User: What is the target, and where does the binder sit on it?

Expert: It is an anti-sigma factor antagonist from Streptomycetaceae, possibly a single domain of it. The site is mostly helical, with nonpolar patches bordered by polar and charged side chains. Every structure and outcome here is computed, and none rests on a binding measurement.

User: The target sequence is: MSPRHGTHFENTSVPAPLLRITTTTIRDTAQILHLHGEVDHDQRRPLESALERAVAERPPLLVVDLAGLTFCDSTCLNALLRARIAACAAGIPLVLAAPPAQTCRLLEITGADDVLTIHDSVRAALAGTEPRVG

The starting design, a 65-residue minibinder, is: MTFEEALEALRRRGDPELLALLREARRRAIRIFRRHGDFRYNREPFEDLIFALYIIAVERRARRQ

Structure prediction before any mutation:
């Protein structure tokens, strides 16, 4: 995997955390949060803080890129749903992009795919708000 | 907030539809756990699932109105 190279080679010899969150900003278009790694209950605060910060910046569109997310449980799902509520209250569309198979299964089992907008890729999310066939 | 705290708060609010949605969310969470048993739950993730299902149910109701 070619990470968002701006986060490669930390300044210290500290092991990478289970969850890494990087941001891409496309001026006047969107903010993209890239999730890498795993979310369990220990990763709740970092995930929630990143989502809250992104909503507070009020981008025209907030895309949560799930392509690098290797594990998503109910803690992750709860954080995403709460972020959508906050974004909606602030008038910001929030969409998910590129959920891996494990995450897709959770979204389907819970019915979250009925209330969250999901695109097959970040490119698709940036092209429009309606999900493609998935 | 725990499931029991949320239940008590909804009882005081006096909205039987929301109370029913929360109770159903717990029943659904139990069924999901039983059916998909390699799901790694302890108490905190299980309550997160309940509240996720509750949020989904509330959102679906709001879209119909």
């Amino acid at each position: 995997m070619s990470p968002r190279h701006g986060t490669h080679f930390e300044n210290t010899s500290v092991p990478a955390p289970l969850l890494r969150i990087t941001t891409t900003t496309i001026r006047d278009t969107a903010q993209i949060l890239h999730l890498h790694g795993e979310v369990d209950h220990d990763q709740r605060r970092p995930l929630e803080s990143a989502l809250e910060r992104a909503v507070a910046e009020r981008p025209p569109l907030l895309v949560v890129d799930l392509a690098g997310l290797t594990f998503c449980d109910s803690t992750c799902l709860n954080a995403l749903l709460r972020a959508r509520i906050a974004a909606c209250a602030a008038g910001i569309p929030l969409v998910l992009a590129a959920p891996p198979a494990q995450t897709c299964r959770l979204l389907e089992i819970t019915g979250a795919d009925d209330v969250l907008t999901i695109h097959d890729s970040v490119r698709a999310a940036l092209a429009g708000t309606e999900p493609r066939v998935g | 907030m725990t499931f029991e705290e949320a239940l008590e708060a909804l009882r005081r609010r006096g909205d039987p539809e929301l109370l029913a949605l929360l109770r159903e969310a717990r029943r659904r969470a139990i069924r999901i756990f039983r059916r998909h048993g390699d799901f790694r739950y302890n108490r905190e993730p299980f309550e997160d699932l309940i509240f996720a299902l509750y949020i989904i149910a509330v959102e679906r109701r709001a879209r119909r109105q």

Each mutant is compared with the template, the best design so far, and swaps are always in the binder. What about glutamate in place of Arg11 and alanine in place of Arg63? Arg11 has no lasting contact, while Arg63 hydrogen-bonds to the backbone of target Asp114.

Expert: Predicted binding is unchanged, so the template stays. Neither new residue holds on to the target, which suggests that the hydrogen bond is dispensable.

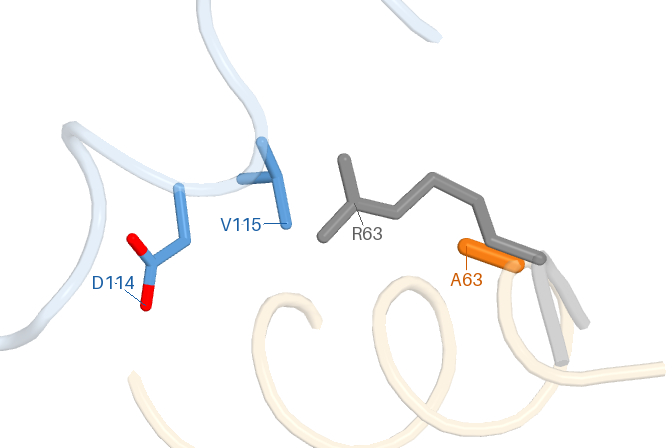
Alanine in place of Arg63 near target Asp114 and Val115, with the old side chain gray, the new one orange and target residues blue. Only one of the repeated predictions is pictured each time, with dashes for its possible hydrogen bonds; the discussion ignores those that don't recur across predictions.

User: And leucine in place of Asp48, with glutamine in place of Glu59? In the third helix, Asp48 pairs with target Arg44 and lies against Ser74, Thr75 and Asn78, hydrogen-bonding to the latter two. Glu59 pairs with target Arg84 and touches Val115.

Expert: Predicted affinity decreases sharply, and no reliable pose emerges. Leucine may crowd a polar spot, and neutral glutamine cannot form a salt bridge. Either could be responsible.

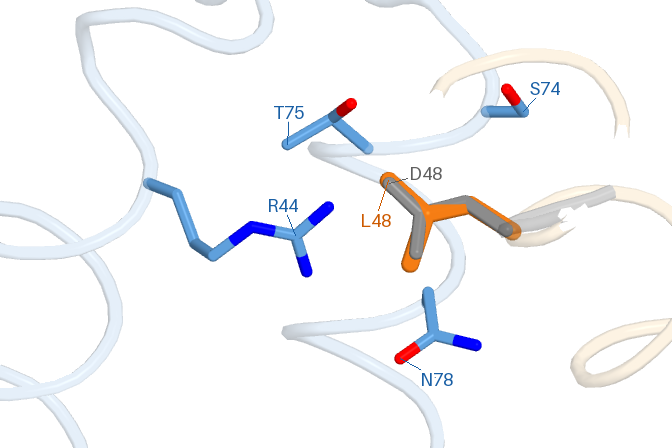
Leucine in place of Asp48, overlaid on the template's pose by target Arg44, Ser74, Thr75 and Asn78.

User: How about isoleucine in place of Arg40, tyrosine in place of Asn42 and alanine in place of Asp48? In the binder's loop, Arg40 grazes target Phe71 and Asn42 has no regular partner. Asp48 has the polar contacts just described.

Expert: This mutant scores far below the template. Its placement is uncertain, so contacts cannot tell us which swap matters.

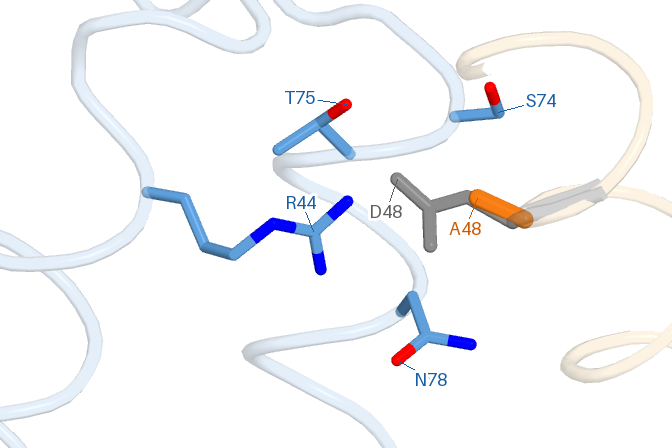
Alanine in place of Asp48, overlaid on the template's pose by target Arg44, Ser74, Thr75 and Asn78.

User: Suppose alanine in place of Asp48 comes with proline in place of Ile56, which nestles among target Leu81, Thr110, Gly111, Ala112 and Val115?

Expert: The pair is predicted to be very harmful, leaving no dependable pose. I suspect the proline, which could disrupt the helix while removing a well-packed side chain, but it is not tested alone.

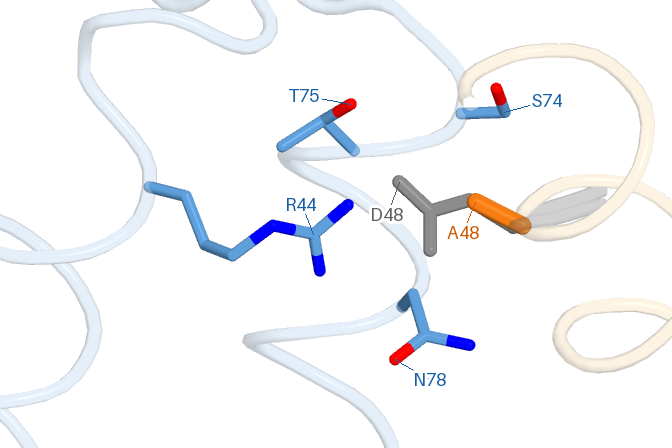
Alanine in place of Asp48, superimposed on the template's pose near target Arg44, Ser74, Thr75 and Asn78.

User: What of lysine in place of Arg40, proline in place of Ala52 and alanine in place of Ile55? On the target, Arg40 brushes Phe71, Ala52 meets Leu77, and Ile55 covers Leu81 and Ile85.

Expert: The modelled interaction gets much weaker. Lys40 still brushes Phe71 and Pro52 touches Leu77 and Asn78, but Ala55 hardly reaches Leu81. Binder Asp48 also loses its salt bridge and shifts its hydrogen bonding. A distorted helix and lost nonpolar packing are both plausible causes.

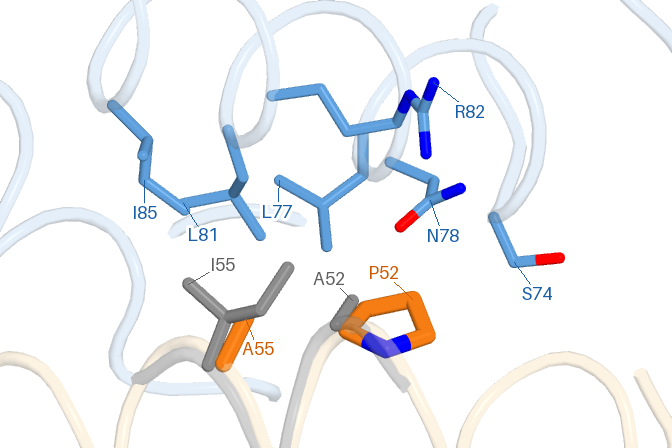
Proline in place of Ala52 and alanine in place of Ile55, near target Leu77, Asn78, Leu81 and Ile85.

User: Take methionine in place of Leu49 and serine in place of Ala52. Leu49 rests on target Ser74, and Ala52 on Leu77.

Expert: Predicted affinity increases, and this becomes the template. Met49 keeps Ser74 and extends to Thr110. Ser52 keeps Leu77 and hydrogen-bonds to the backbone of Asn78, while binder Asp48 loses its own bond to that residue. Methionine's flexible reach or serine's hydroxyl could explain the gain.

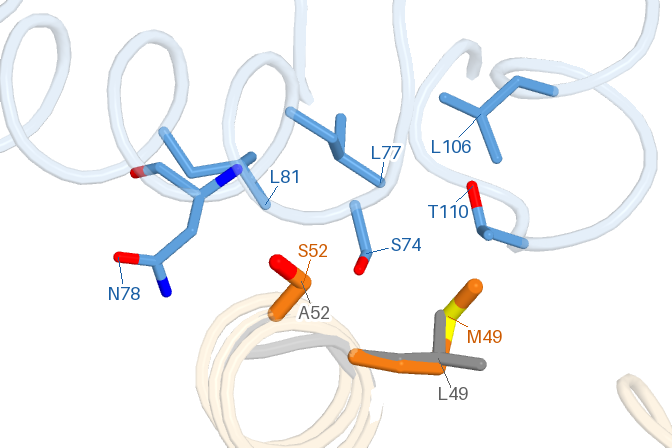
Serine in place of Ala52 and methionine in place of Leu49, near target Ser74, Leu77, Asn78 and Thr110.

User: On that template, what about alanine in place of Asp48 and methionine in place of Phe51? Asp48 still engages target Arg44, Ser74, Thr75 and Asn78, and Phe51 skims Asn78.

Expert: Together they are predicted to be harmless, and the template stays. Ala48 touches only Ser74 and Thr75, Met51 skims Asn78, and binder Ser52 gains a hydrogen bond to Asn78. The salt bridge to Arg44 appears unnecessary here, perhaps because water competes well for these charges.

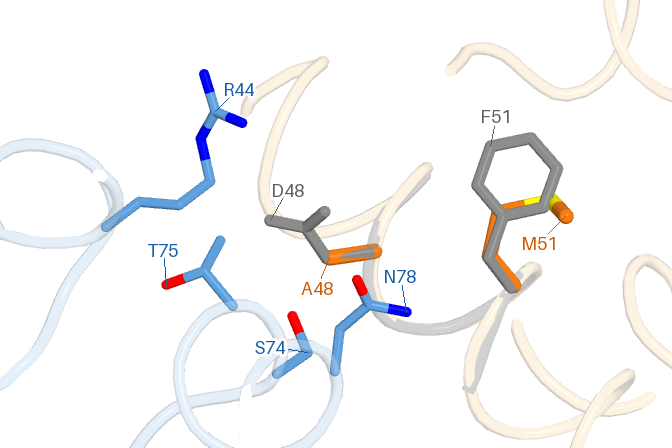
Alanine in place of Asp48 and methionine in place of Phe51, near target Arg44, Ser74, Thr75 and Asn78.

User: And serine in place of Pro45, alanine in place of Asp48 and alanine in place of Arg61? Pro45's backbone hydrogen-bonds to target Ser74, Asp48 is as before, and Arg61 has no lasting contact.

Expert: Predicted binding is improved, so all three swaps carry forward. Ser45 preserves the backbone bond, Ala48 sits against Ser74 and Thr75, and Ala61 stays clear of the target. These contacts do not explain the gain, though alanine generally suits a helix better than aspartate does.

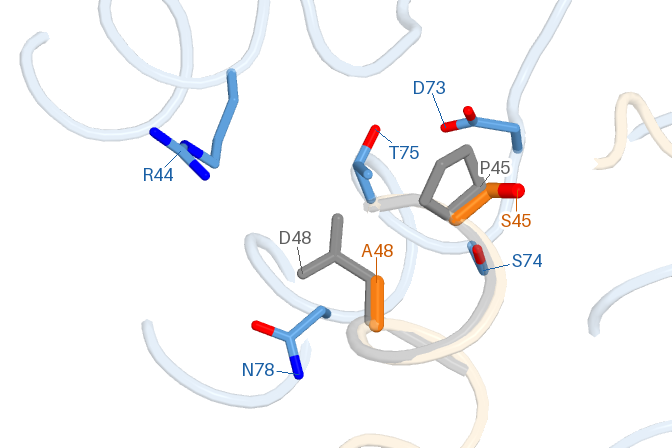
Alanine in place of Asp48 and serine in place of Pro45, near target Arg44, Ser74, Thr75 and Asn78.

User: What about proline in place of Arg40 and alanine in place of Ser52? Arg40 now touches target Phe71 and pairs with target Glu38 and Asp40. Ser52 meets Leu77 and the Asn78 backbone.

Expert: The mutant scores level with the template and is not kept. Pro40 lies against Phe71 and Asp73, Ala52 against Leu77 and Asn78, and binder Phe39 picks up Arg105. Either the lost polar contacts matter little or the new packing offsets them.

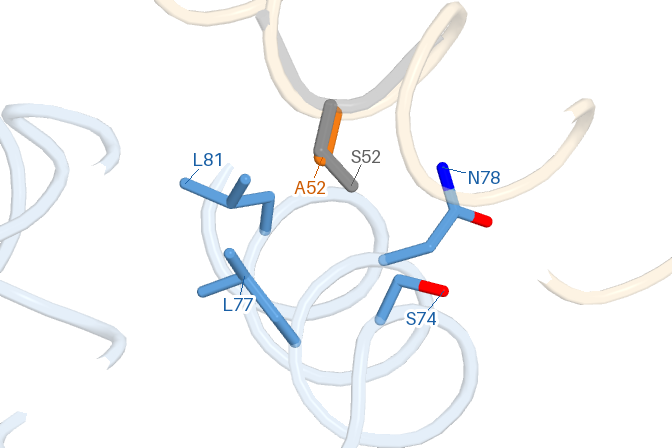
Alanine in place of Ser52, near target Ser74, Leu77, Asn78 and Leu81.

User: And alanine in place of Ser52 with proline in place of Phe39, a loop residue resting on target Leu106 and Ile109?

Expert: Here the modelled interaction gets weaker. Pro39 loses touch with the target, Ala52 retains just Leu77, binder His36 and Asp38 release Arg105, and Ala48 leaves Thr75. Since the previous mutant tolerates Ala52, the likelier cause is losing the aromatic ring that seems to anchor the loop.

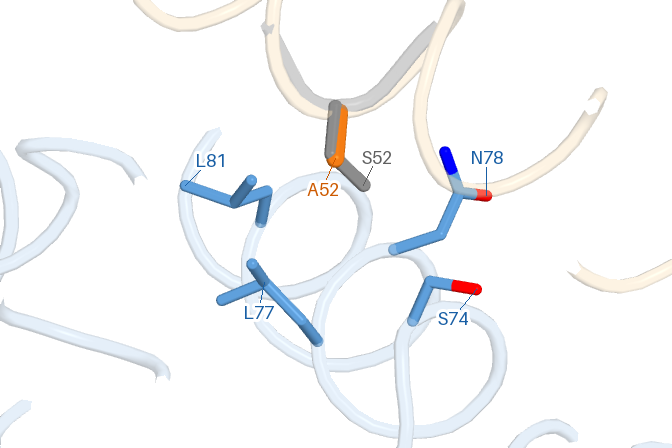
Alanine in place of Ser52, with target Ser74, Leu77, Asn78 and Leu81 alongside.

User: Consider methionine in place of Arg40, leucine in place of Ala48 and proline in place of Ile56. On the target, Arg40 meets Glu38, Asp40 and Phe71, Ala48 meets Ser74 and Thr75, and Ile56 fills the patch between Leu81 and Val115.

Expert: Predicted binding is greatly reduced, with no trustworthy pose. Leu48 and Pro56 each appear in an earlier mutant with a similar result, so crowding and helix disruption both remain suspects.

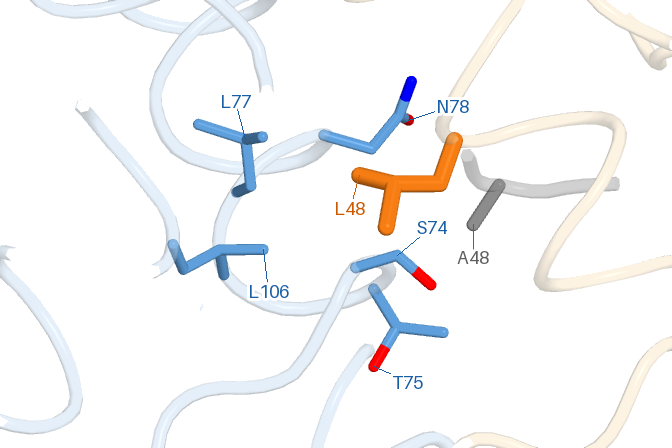
Leucine in place of Ala48, overlaid on the template's pose near target Ser74, Thr75 and Asn78.

User: What about proline in place of Gly37 and methionine in place of Phe51? Gly37, in the loop, has no regular partner, and Phe51 grazes target Asn78 and Arg82.

Expert: This pair is predicted to be helpful and joins the template. Pro37 makes no lasting contact, Met51 only grazes Asn78, and binder Arg63 slips off Val115. Contacts offer no explanation. Proline may stiffen the loop in a useful shape, but its effect is not isolated.

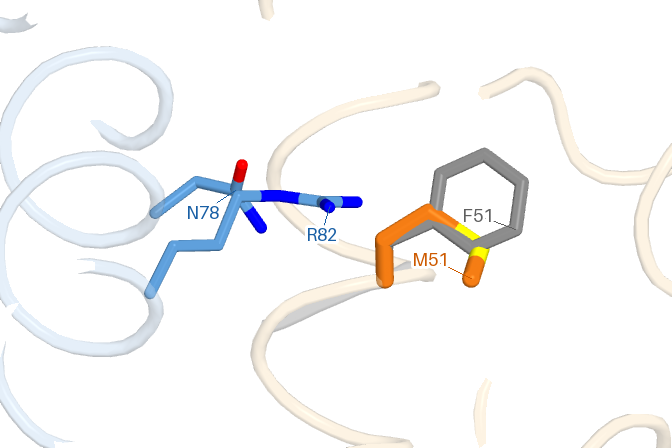
Methionine in place of Phe51, near target Asn78 and Arg82.

User: How about tyrosine in place of Met49 and tyrosine in place of Glu59? Met49 spans target Ser74 and Thr110, while Glu59 pairs with Arg84 and touches Val115.

Expert: Predicted affinity decreases steeply. Tyr49 keeps methionine's partners and adds Leu106, while Tyr59 retains Val115 without the salt bridge. The rigid ring may fit poorly at position 49 despite touching more, or the missing charge pair may be costly.

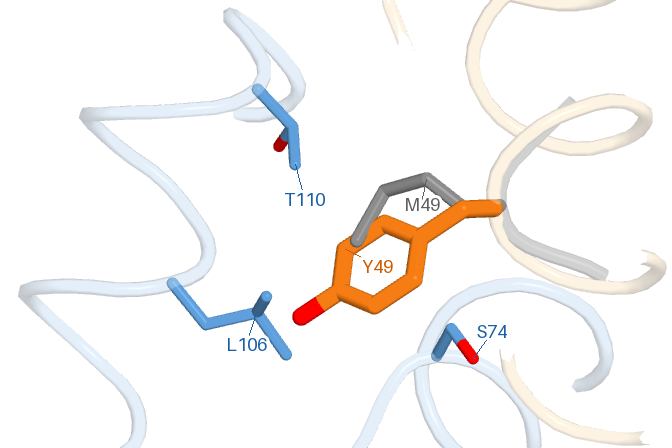
Tyrosine in place of Met49, near target Ser74, Leu106 and Thr110.

User: And tyrosine in place of Met49 with arginine in place of Glu59, starting from those same contacts?

Expert: It scores far below the template, and the pose is unresolved. Arg59 could repel target Arg84, but Tyr49 is present again, so the effects cannot be separated.

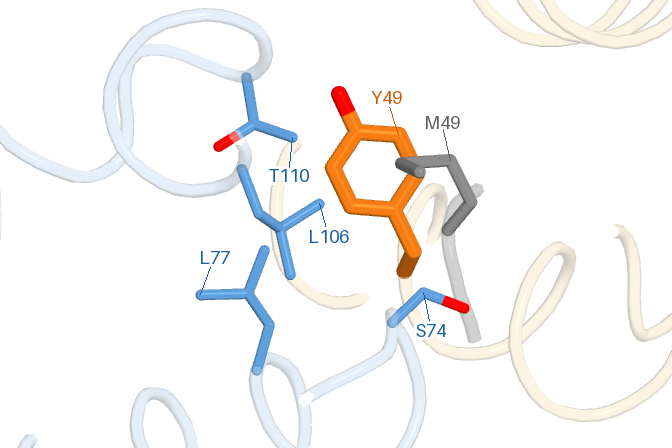
Tyrosine in place of Met49, overlaid on the template's pose near target Ser74, Leu77, Leu106 and Thr110.

User: What about glutamate in place of Arg40 and lysine in place of Arg60? Arg40 now touches only target Phe71, and Arg60 pairs with target Asp114.

Expert: Predicted binding is essentially unchanged, and the template stands. Glu40 lets go, Lys60 lies against Asp114 and preserves the salt bridge, and binder Arg63 nears the like-charged Arg84. Either basic side chain seems adequate at position 60.

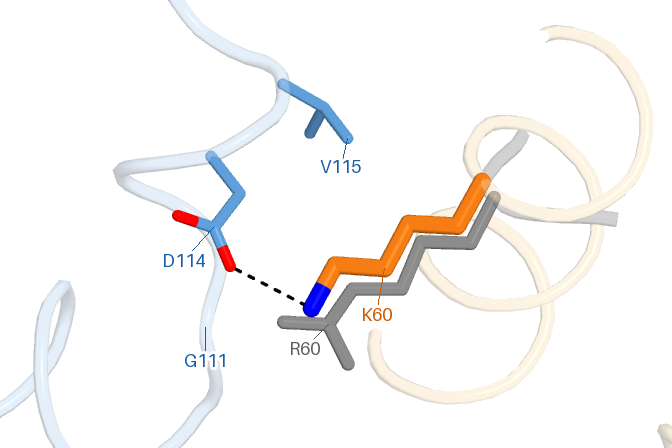
Lysine in place of Arg60, near target Gly111, Asp114 and Val115.

User: And histidine in place of Arg28 with threonine in place of Ala48? Arg28, in the second helix, hydrogen-bonds to the backbone of target Thr110. Ala48 touches Ser74 and Thr75.

Expert: The combination is predicted to be harmful. His28 only brushes Ile109 and Thr110, Thr48 trades Thr75 for Asn78, and binder Ile32 gains Thr110. Histidine may be too short for the hydrogen bond, and branched threonine may suit the helix less well.

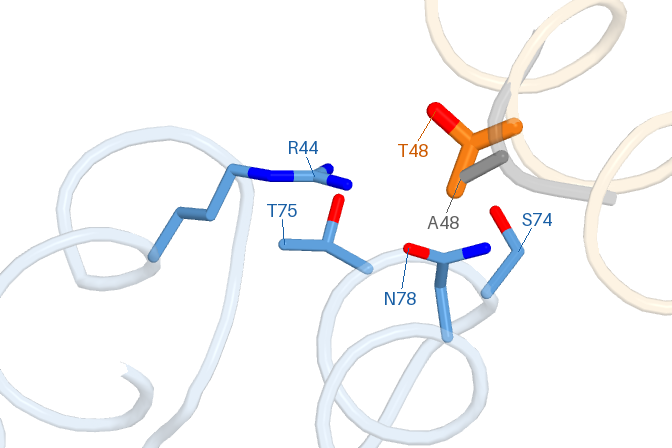
Threonine in place of Ala48, near target Arg44, Ser74, Thr75 and Asn78.

User: Which design comes out best overall?

Expert: The one carrying Pro37, Ser45, Ala48, Met49, Met51, Ser52 and Ala61. It scores far above the start, with a confidently predicted interface.

Its sequence is: MTFEEALEALRRRGDPELLALLREARRRAIRIFRRHPDFRYNRESFEAMIMSLYIIAVERAARRQ

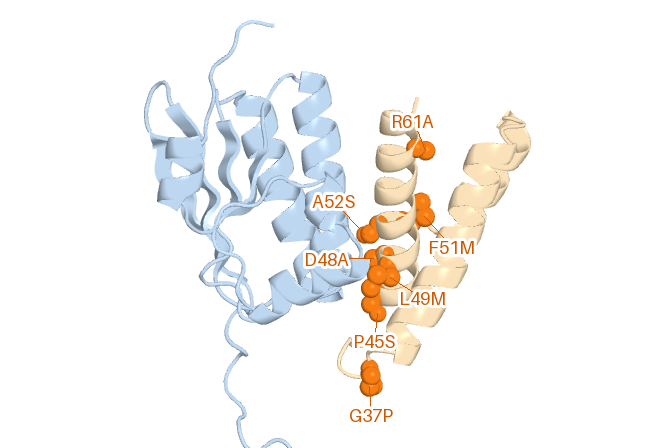
The final complex, with the target pale blue, the binder pale orange and side chains that differ from the start as orange spheres.

User: So what does this target want from a binder?

Expert: Every mutant combines swaps, so single positions are judged by inference. The predictions favor an unbroken helix laying nonpolar side chains on the target: Met49 and Leu53 on Thr110, Ile55 on Leu81 and Ile85, and Ile56 between Leu81 and Val115. Small residues suit positions 48 and 52, facing the target's Ser74 to Asn78 stretch. In the loop, they favor aromatic Phe39 over target Leu106 and Ile109, with His36 and Asp38 engaging Arg105.

Around that core, they favor an acid at 59 facing target Arg84, a base at 60 facing Asp114, and Arg28 reaching the Thr110 backbone. Binder positions 40 and 63 look tolerant. They disfavor mutants with proline at 39, 52 or 56, leucine or threonine at 48, tyrosine at 49, a trimmed side chain at 55, or no negative charge at 59.